Client: What chemical problem does this site on the PRC-barrel domain-containing protein from Bacillales pose?

Consultant: Its strands and loops mix hydrophobic side chains with acids and lysines, so a binder must cover greasy surface while accommodating nearby charges. All structures and binding effects discussed here are computed, not measured.

Client: The target sequence is: MRLSELSGKEIIGLDTGERMGVIGDSDLIIDPQNGTIESILLSGGGFLGLGKKREDIVIPWSSIIKIGPDMIIIQLKPLENQTAQK

The starting nanobody is: EVQLVESGGGLVQPGGSLTLSCAASGSAARFYPMAWYRQAPGKKRELVAEITHYGDTDYMDSVKGRFTISRDNAKNSVYLQMNSLRAEDTAVYYCAAIPRLGGYIIDYHWGQGTLVTVSS

Here is the predicted structure of the unmutated complex.
């Protein structure tokens, strides 16, 4: 599979079934010592969905459950309680 | 794989200052949002401060104006400057790397923790 083929796929949360948004342009974070893929990086406009547009989204490869034709299923964790200010 | 090692904990008097450091390793570390958590005996672990990859910060109310989180991406390091320390700041402090998506947390990467004791 080519990295550019992630574009247009929708990210789905495994436990919730929630549609998180659509992948645009993506990049890889690679460990240069062993050539393994550590994470998918979605920079700037690389993600059309939930979240802040100014912040890069880092998806650890280990959180990816399945890459399908139209979707990527990832394991998410519930939000922990934020500080009282949030 | 991101690995985190805290240092700088110790015993300090009330009103004193302490700097915690977190050395991060791994190719992805400089891209992750980072945070300090703390856990006092018998209490749940709580978020103290967080810093984005771009350097935007946020703090729990009780530490605002006293604590400062910072990062040095060239050194893959995160710091917590703690001033005007109080007895209630006594806890084990944990560094965390927290990839997020859409208000959800994808995973936590935790350090082993460093003990801070504030006592006269």
């Amino acid at each position: 599979m080519r990295l550019s083929e992630l574009s247009g796929k929708e990210i789905i949360g495994l436990d919730t079934g929630e549609r998180m948004g659509v992948i645009g342009d993506s990049d890889l974070i690679i460990d240069p010592q062993n050539g393994t893929i550590e994470s998918i990086l979605l920079s700037g406009g690389g993600f059309l969905g939930l979240g802040k547009k100014r912040e890069d989204i880092v998806i650890p490869w280990s959180s990816i459950i399945k890459i399908g034709p139209d979707m990527i299923i990832i394991q998410l964790k519930p939000l922990e309680n934020q500080t009282a200010q949030k | 794989e991101v690995q985190l090692v805290e240092s700088g904990g110790g015993l300090v008097q009330p009103g004193g200052s302490l700097t915690l450091s977190c050395a991060a390793s791994g190719s992805a570390a400089r891209f992750y949002p980072m945070a300090w958590y703390r856990q006092a005996p018998g209490k749940k672990r709580e978020l103290v401060a967080e810093i984005t990859h771009y350097g935007d910060t946020d703090y729990m109310d009780s530490v605002k104006g006293r604590f400062t989180i910072s990062r040095d991406n060239a050194k893959n390091s995160v710091y917590l400057q703690m001033n005007s320390l109080r007895a209630e700041d006594t806890a084990v402090y944990y560094c965390a790397a927290i990839p997020r998506l859409g208000g959800y947390i994808i995973d936590y990467h935790w350090g082993q923790g460093t003990l801070v004791t504030v006592s006269s």

What does H53S+L101F do?

Consultant: Binder H53, in CDR2, grazes target D56, while L101, in CDR3, sits against target I11, M20, F47 and I57. The pair scores level with the start and is set aside. S53 still grazes D56, and F101 adds target L50 and I74 without an evident net benefit.

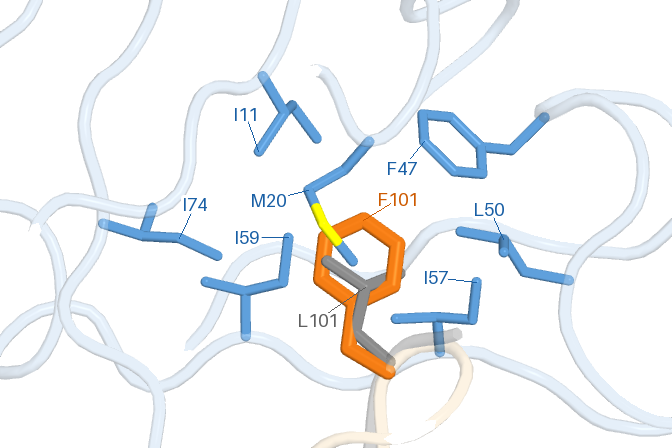
L101F, with the old side chain gray, the new one orange, and target residues including I11, M20 and F47 blue. In every panel, a dashed line is a polar contact in that particular model; the text follows the consensus of the predictions, so the two can differ.

Client: What about I106V?

Consultant: Binder I106, in CDR3, rests on target I59 and P60. Predicted binding is essentially unchanged, so isoleucine stays. Valine only brushes that surface, but binder D107 gains contact with P60, which may compensate.

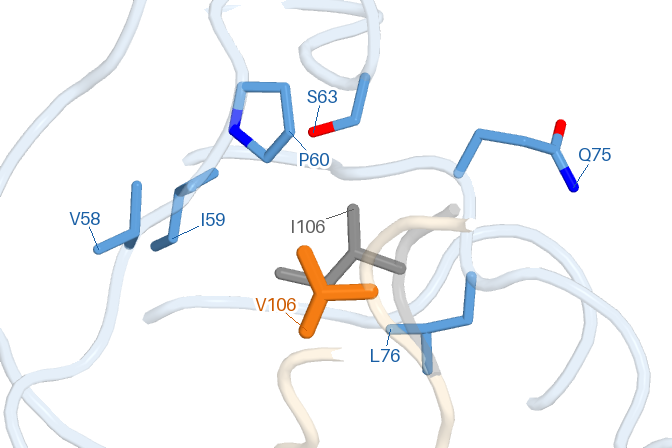
I106V beside target V58, I59 and P60.

Client: And Y59D+Y108F?

Consultant: Binder Y59, in CDR2, has no lasting contact, while Y108, in CDR3, lies against target E80 and hydrogen-bonds to it. This step is expected neither to help nor to hurt, and is not kept. D59 makes no stable contact either, and F108 meets target Q82, suggesting that the E80 bond is dispensable here.

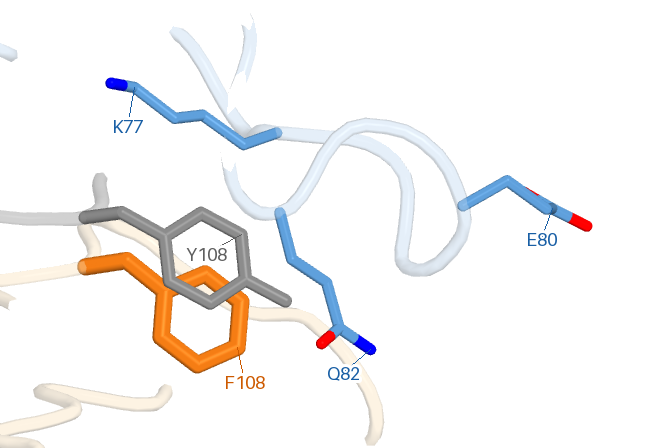
Y108F with target K77, E80 and Q82.

Client: How does F31P+Y59R fare?

Consultant: Binder F31, in CDR1, covers target I29 and L41, and Y59 again has no steady partner. The result is a predicted loss. No reliable bound arrangement emerges, so lost hydrophobic cover is only a possible cause, and the two substitutions cannot be separated.

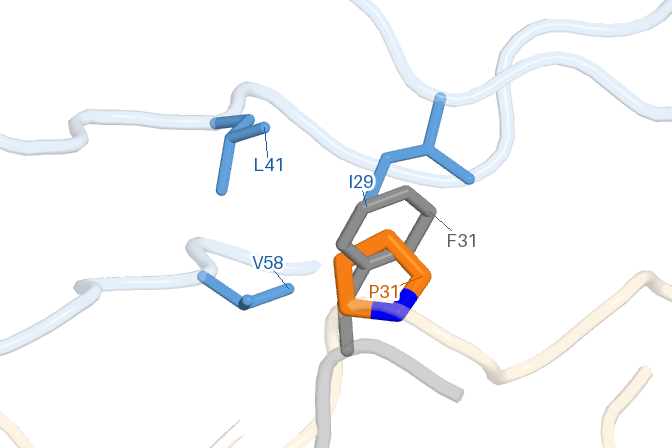
F31P near target I29, L41 and V58.

Client: What happens with Y54E?

Consultant: Binder Y54, in CDR2, lies along target R54, E55 and D56, hydrogen-bonding to D56. The substitution is predicted to strengthen binding and enters the working design. The contacts do not explain why: the new glutamate sits near target D56, where like charges should repel.

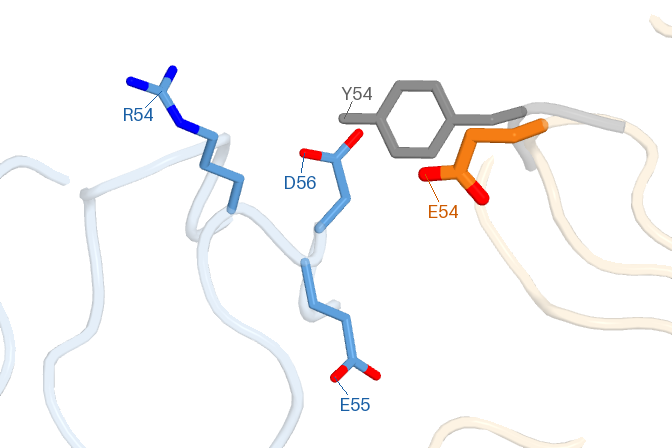
Y54E beside target R54, E55 and D56.

Client: From there, what does Y104L+I105W do?

Consultant: In CDR3, Y104 hydrogen-bonds to target E18 and touches M20 and L76. Binder I105 contacts target K77 and Q82, pairing backbones with K77. The predicted loss is large, and the variant cannot be placed with confidence. Leucine cannot supply tyrosine's hydrogen bond and tryptophan may crowd its neighbors, so either could be responsible.

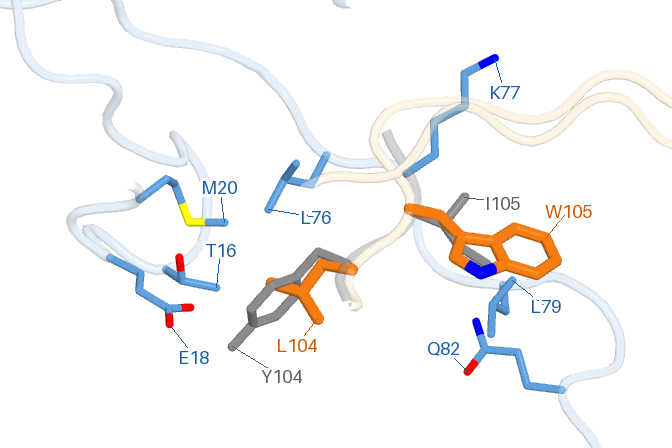
Y104L+I105W with target E18, M20, L76 and K77.

Client: What about L101F alone, with binder E54 in place?

Consultant: L101 still occupies the patch formed by target I11, M20, F47 and I57. This variant scores below the working design and is dropped. Its bound position is uncertain, but perhaps the loop, as it stands, accommodates the larger ring poorly.

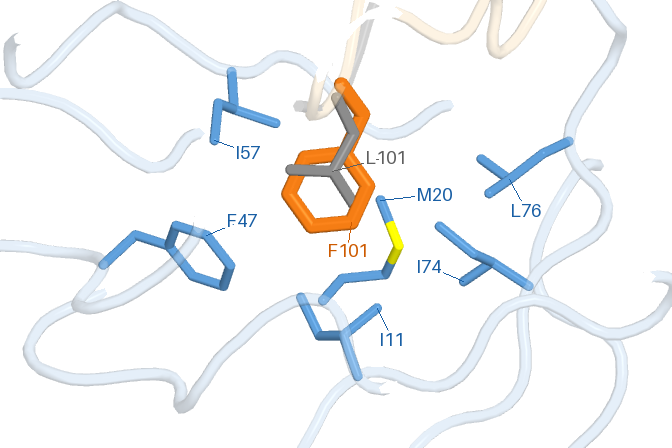
L101F among target I11, M20, F47 and I57.

Client: And S27M+I105W?

Consultant: Binder S27, in CDR1, hydrogen-bonds to target E38 and the backbone of I30, while binder I105 lies against target K77 and Q82. The pair is expected to hurt, and there is no dependable structure to inspect. Both steps containing I105W score lower, which casts suspicion on its bulk, but methionine also removes serine's hydroxyl.

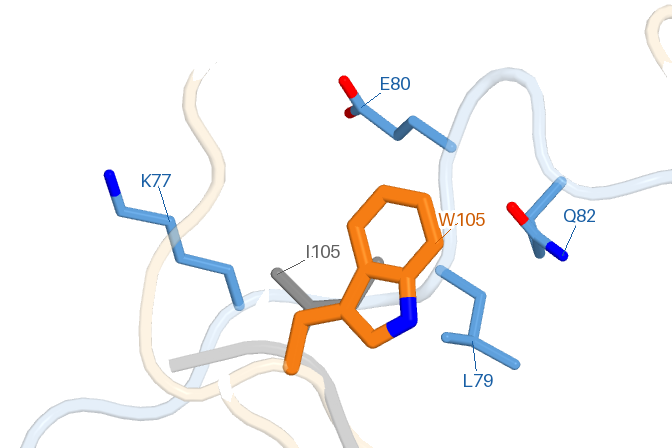
I105W near target K77, L79 and Q82.

Client: What comes of P99S+L101F?

Consultant: Binder P99, in CDR3, leans on target P60, and L101 sits in its hydrophobic patch. Together the substitutions give a large predicted gain, and both join the working design. The binder shifts: S99 hydrogen-bonds to the backbone of target V58, and F101 contacts target I11, M20, G21, I23 and I57. Binder P33 reaches target L48 and E55, and framework L47 reaches target G49. Binder E54 escapes the charge of target D56, although the backbone bond from binder I105 to target K77 is lost.

Since L101F alone scores lower on the same background, serine makes the difference when the ring is present. It may free the loop to seat phenylalanine, and it offers a hydrogen-bond donor that proline lacks. P99S alone is untested.

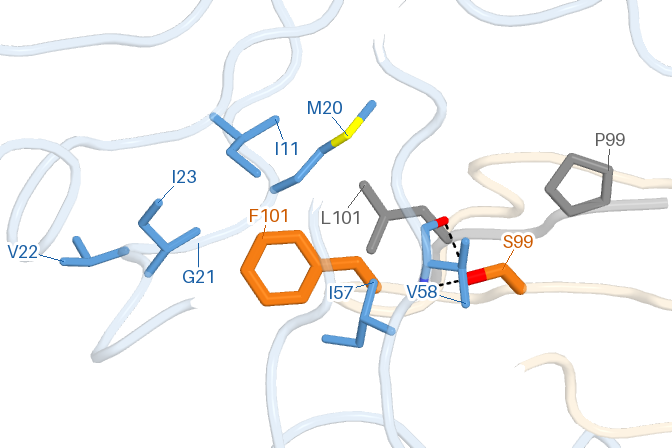
P99S+L101F with target I11, M20, I23, I57 and V58.

Client: How does F31G compare with that design?

Consultant: Binder F31 still covers target I29 and L41. The glycine variant is expected to be a weaker binder. G31 only skims target I29 and V58, and binder H53 loses hydrogen bonds to target E55 and D56. Removing the side chain probably leaves hydrophobic surface uncovered.

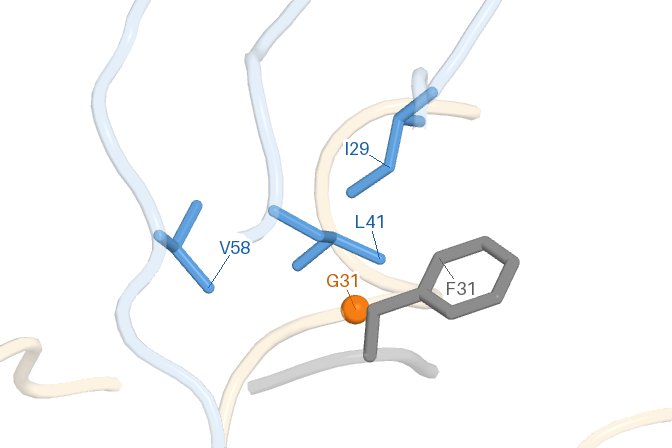
F31G beside target I29, L41 and V58.

Client: What about D107M+Y108F?

Consultant: In CDR3, D107 touches target P60 and forms a salt bridge with K77. Binder Y108 now lies against K77 too, and hydrogen-bonds to the backbone of target P78. This step is predicted to weaken binding greatly. M107 retains P60 but cannot form the bridge, and F108 moves to target Q85. The lost polar links are a likely cause, though neither substitution is tested alone.

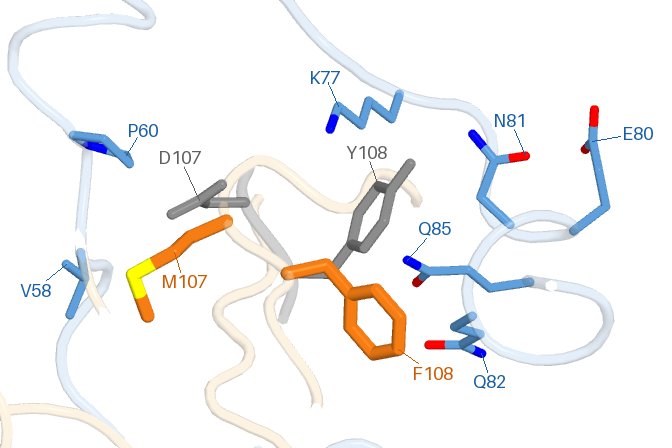
D107M+Y108F with target P60, K77 and Q85.

Client: And D58H+R100H?

Consultant: Binder D58, in CDR2, meets target L50 and K52, while R100, in CDR3, rests on target G49. The pair scores far below the working design. H58 finds no stable partner, H100 just brushes target I57, and binder P33 and L47 lose contacts with target L48, G49 and L50. The combination seems to loosen the hold on that glycine-rich loop.

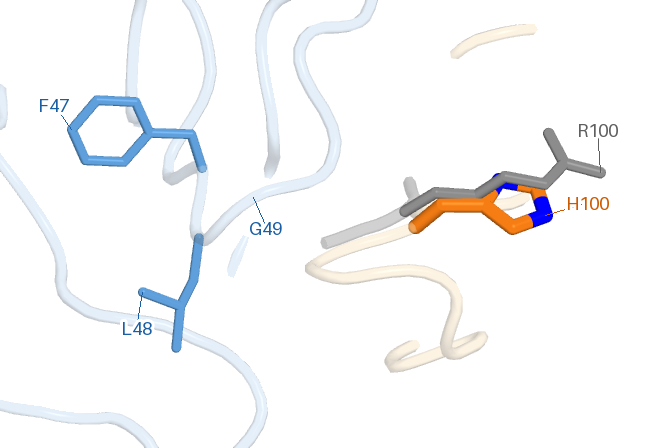
R100H near target F47, L48 and G49.

Client: What does F31V do?

Consultant: It replaces the ring spanning target I29 and L41, and is expected to hurt. Valine keeps I29 but misses L41. Taken with the glycine result, this suggests that the position needs reach as well as hydrophobicity, so phenylalanine stays.

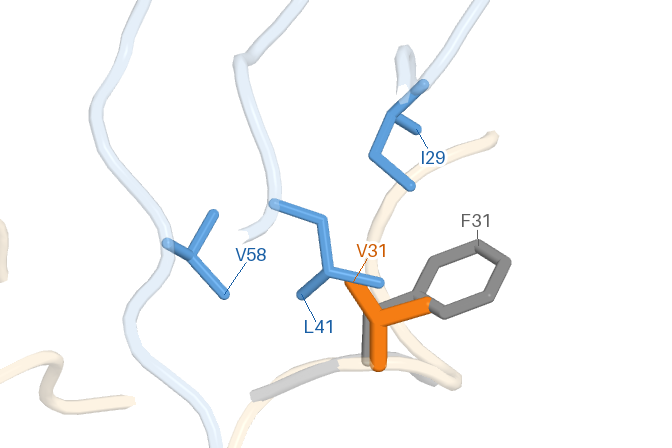
F31V with target I29, L41 and V58.

Client: How about D58P?

Consultant: Binder D58 lies against target L50 and K52. Replacing it brings a predicted loss. Proline touches target L48 and L50, but binder P33 loses L48 and binder H53 loses a hydrogen bond to target E55. Proline's constrained backbone may disturb CDR2.

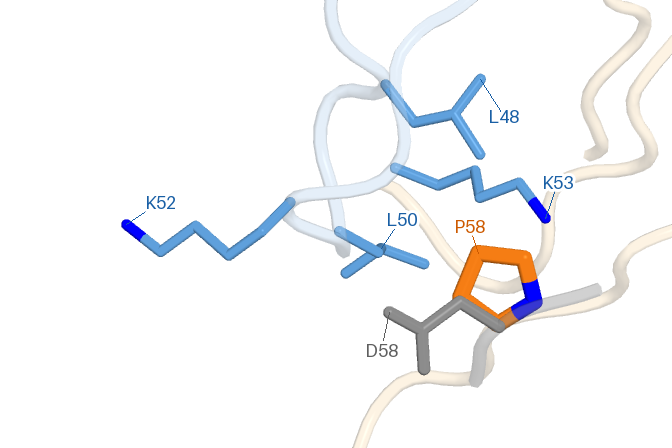
D58P beside target L48, L50, K52 and K53.

Client: What does I106V do in the shifted arrangement?

Consultant: Binder I106 now contacts target I59 and I74. Again the prediction hardly moves, and isoleucine is retained. Valine settles against target M20, I74 and L76, so this broad hydrophobic surface appears to accept either branched side chain.

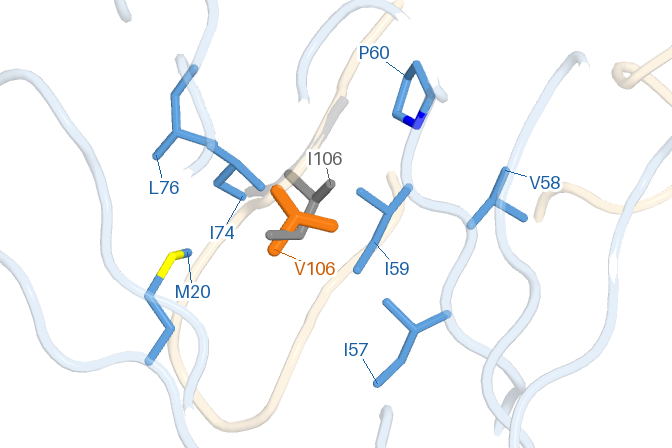
I106V among target M20, I59, I74 and L76.

Client: And H53S+E54Y?

Consultant: Binder H53 now hydrogen-bonds to target E55 and D56, whereas binder E54 has no persistent contact. The pair is expected to help and is carried forward. S53 keeps the bonds to E55, and Y54 lies against D56 and hydrogen-bonds to it. Neutral hydroxyl groups plausibly suit this acidic stretch. Yet glutamate scores above tyrosine in the earlier arrangement, so any preference may depend on the shift or the neighboring serine.

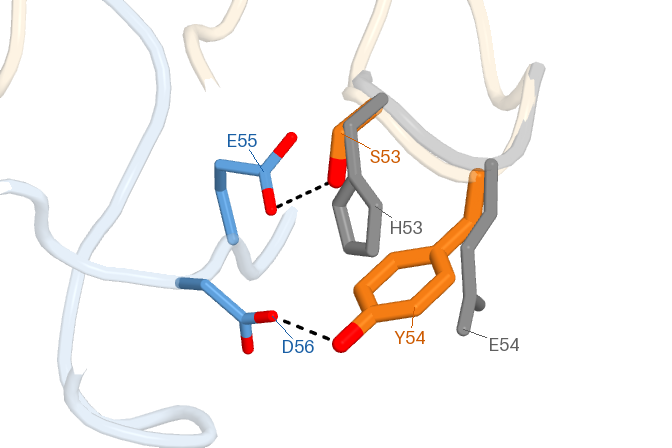
H53S+E54Y with target E55 and D56.

Client: Which design ranks highest overall?

Consultant: The one carrying H53S+P99S+L101F, with position 54 back at tyrosine. It is expected to be a far stronger binder than the start, and its interface is modelled with moderate confidence.

Its sequence is: EVQLVESGGGLVQPGGSLTLSCAASGSAARFYPMAWYRQAPGKKRELVAEITSYGDTDYMDSVKGRFTISRDNAKNSVYLQMNSLRAEDTAVYYCAAISRFGGYIIDYHWGQGTLVTVSS

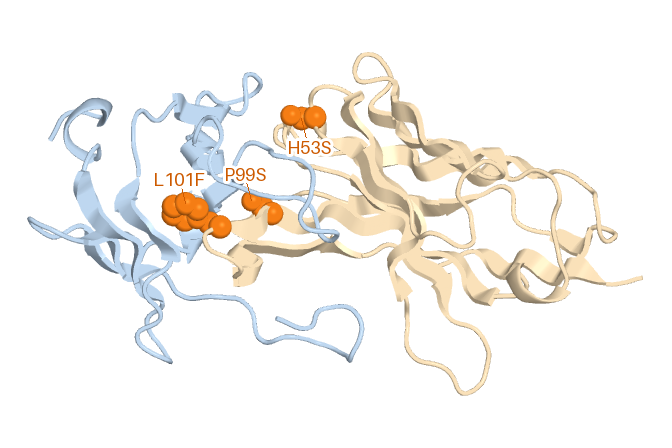
The whole final complex, with the target pale blue, the binder pale orange and side chains that differ from the start as orange spheres.

Client: What does this target want from a binder?

Consultant: The predictions favor hydrophobic cover bordered by polar links. In CDR3, they favor F101 on the patch around target I11, M20 and I57, provided it comes with S99, which bonds to the backbone of target V58. In CDR1, they favor a large hydrophobic residue, F31, across target I29 and L41. In CDR2, the hydroxyl-bearing pair S53 and Y54 suits target E55 and D56 in the shifted arrangement.

Paired substitutions also support keeping binder Y104 by target E18 and M20, acidic D107 and aromatic Y108 by target K77, and binder D58 and R100 along the target's glycine-rich loop. Binder position 106 tolerates isoleucine or valine. The predictions argue against shrinking F31, placing proline at 58, or stripping the polar groups from 107 and 108 together, and, less certainly, against tryptophan at 105.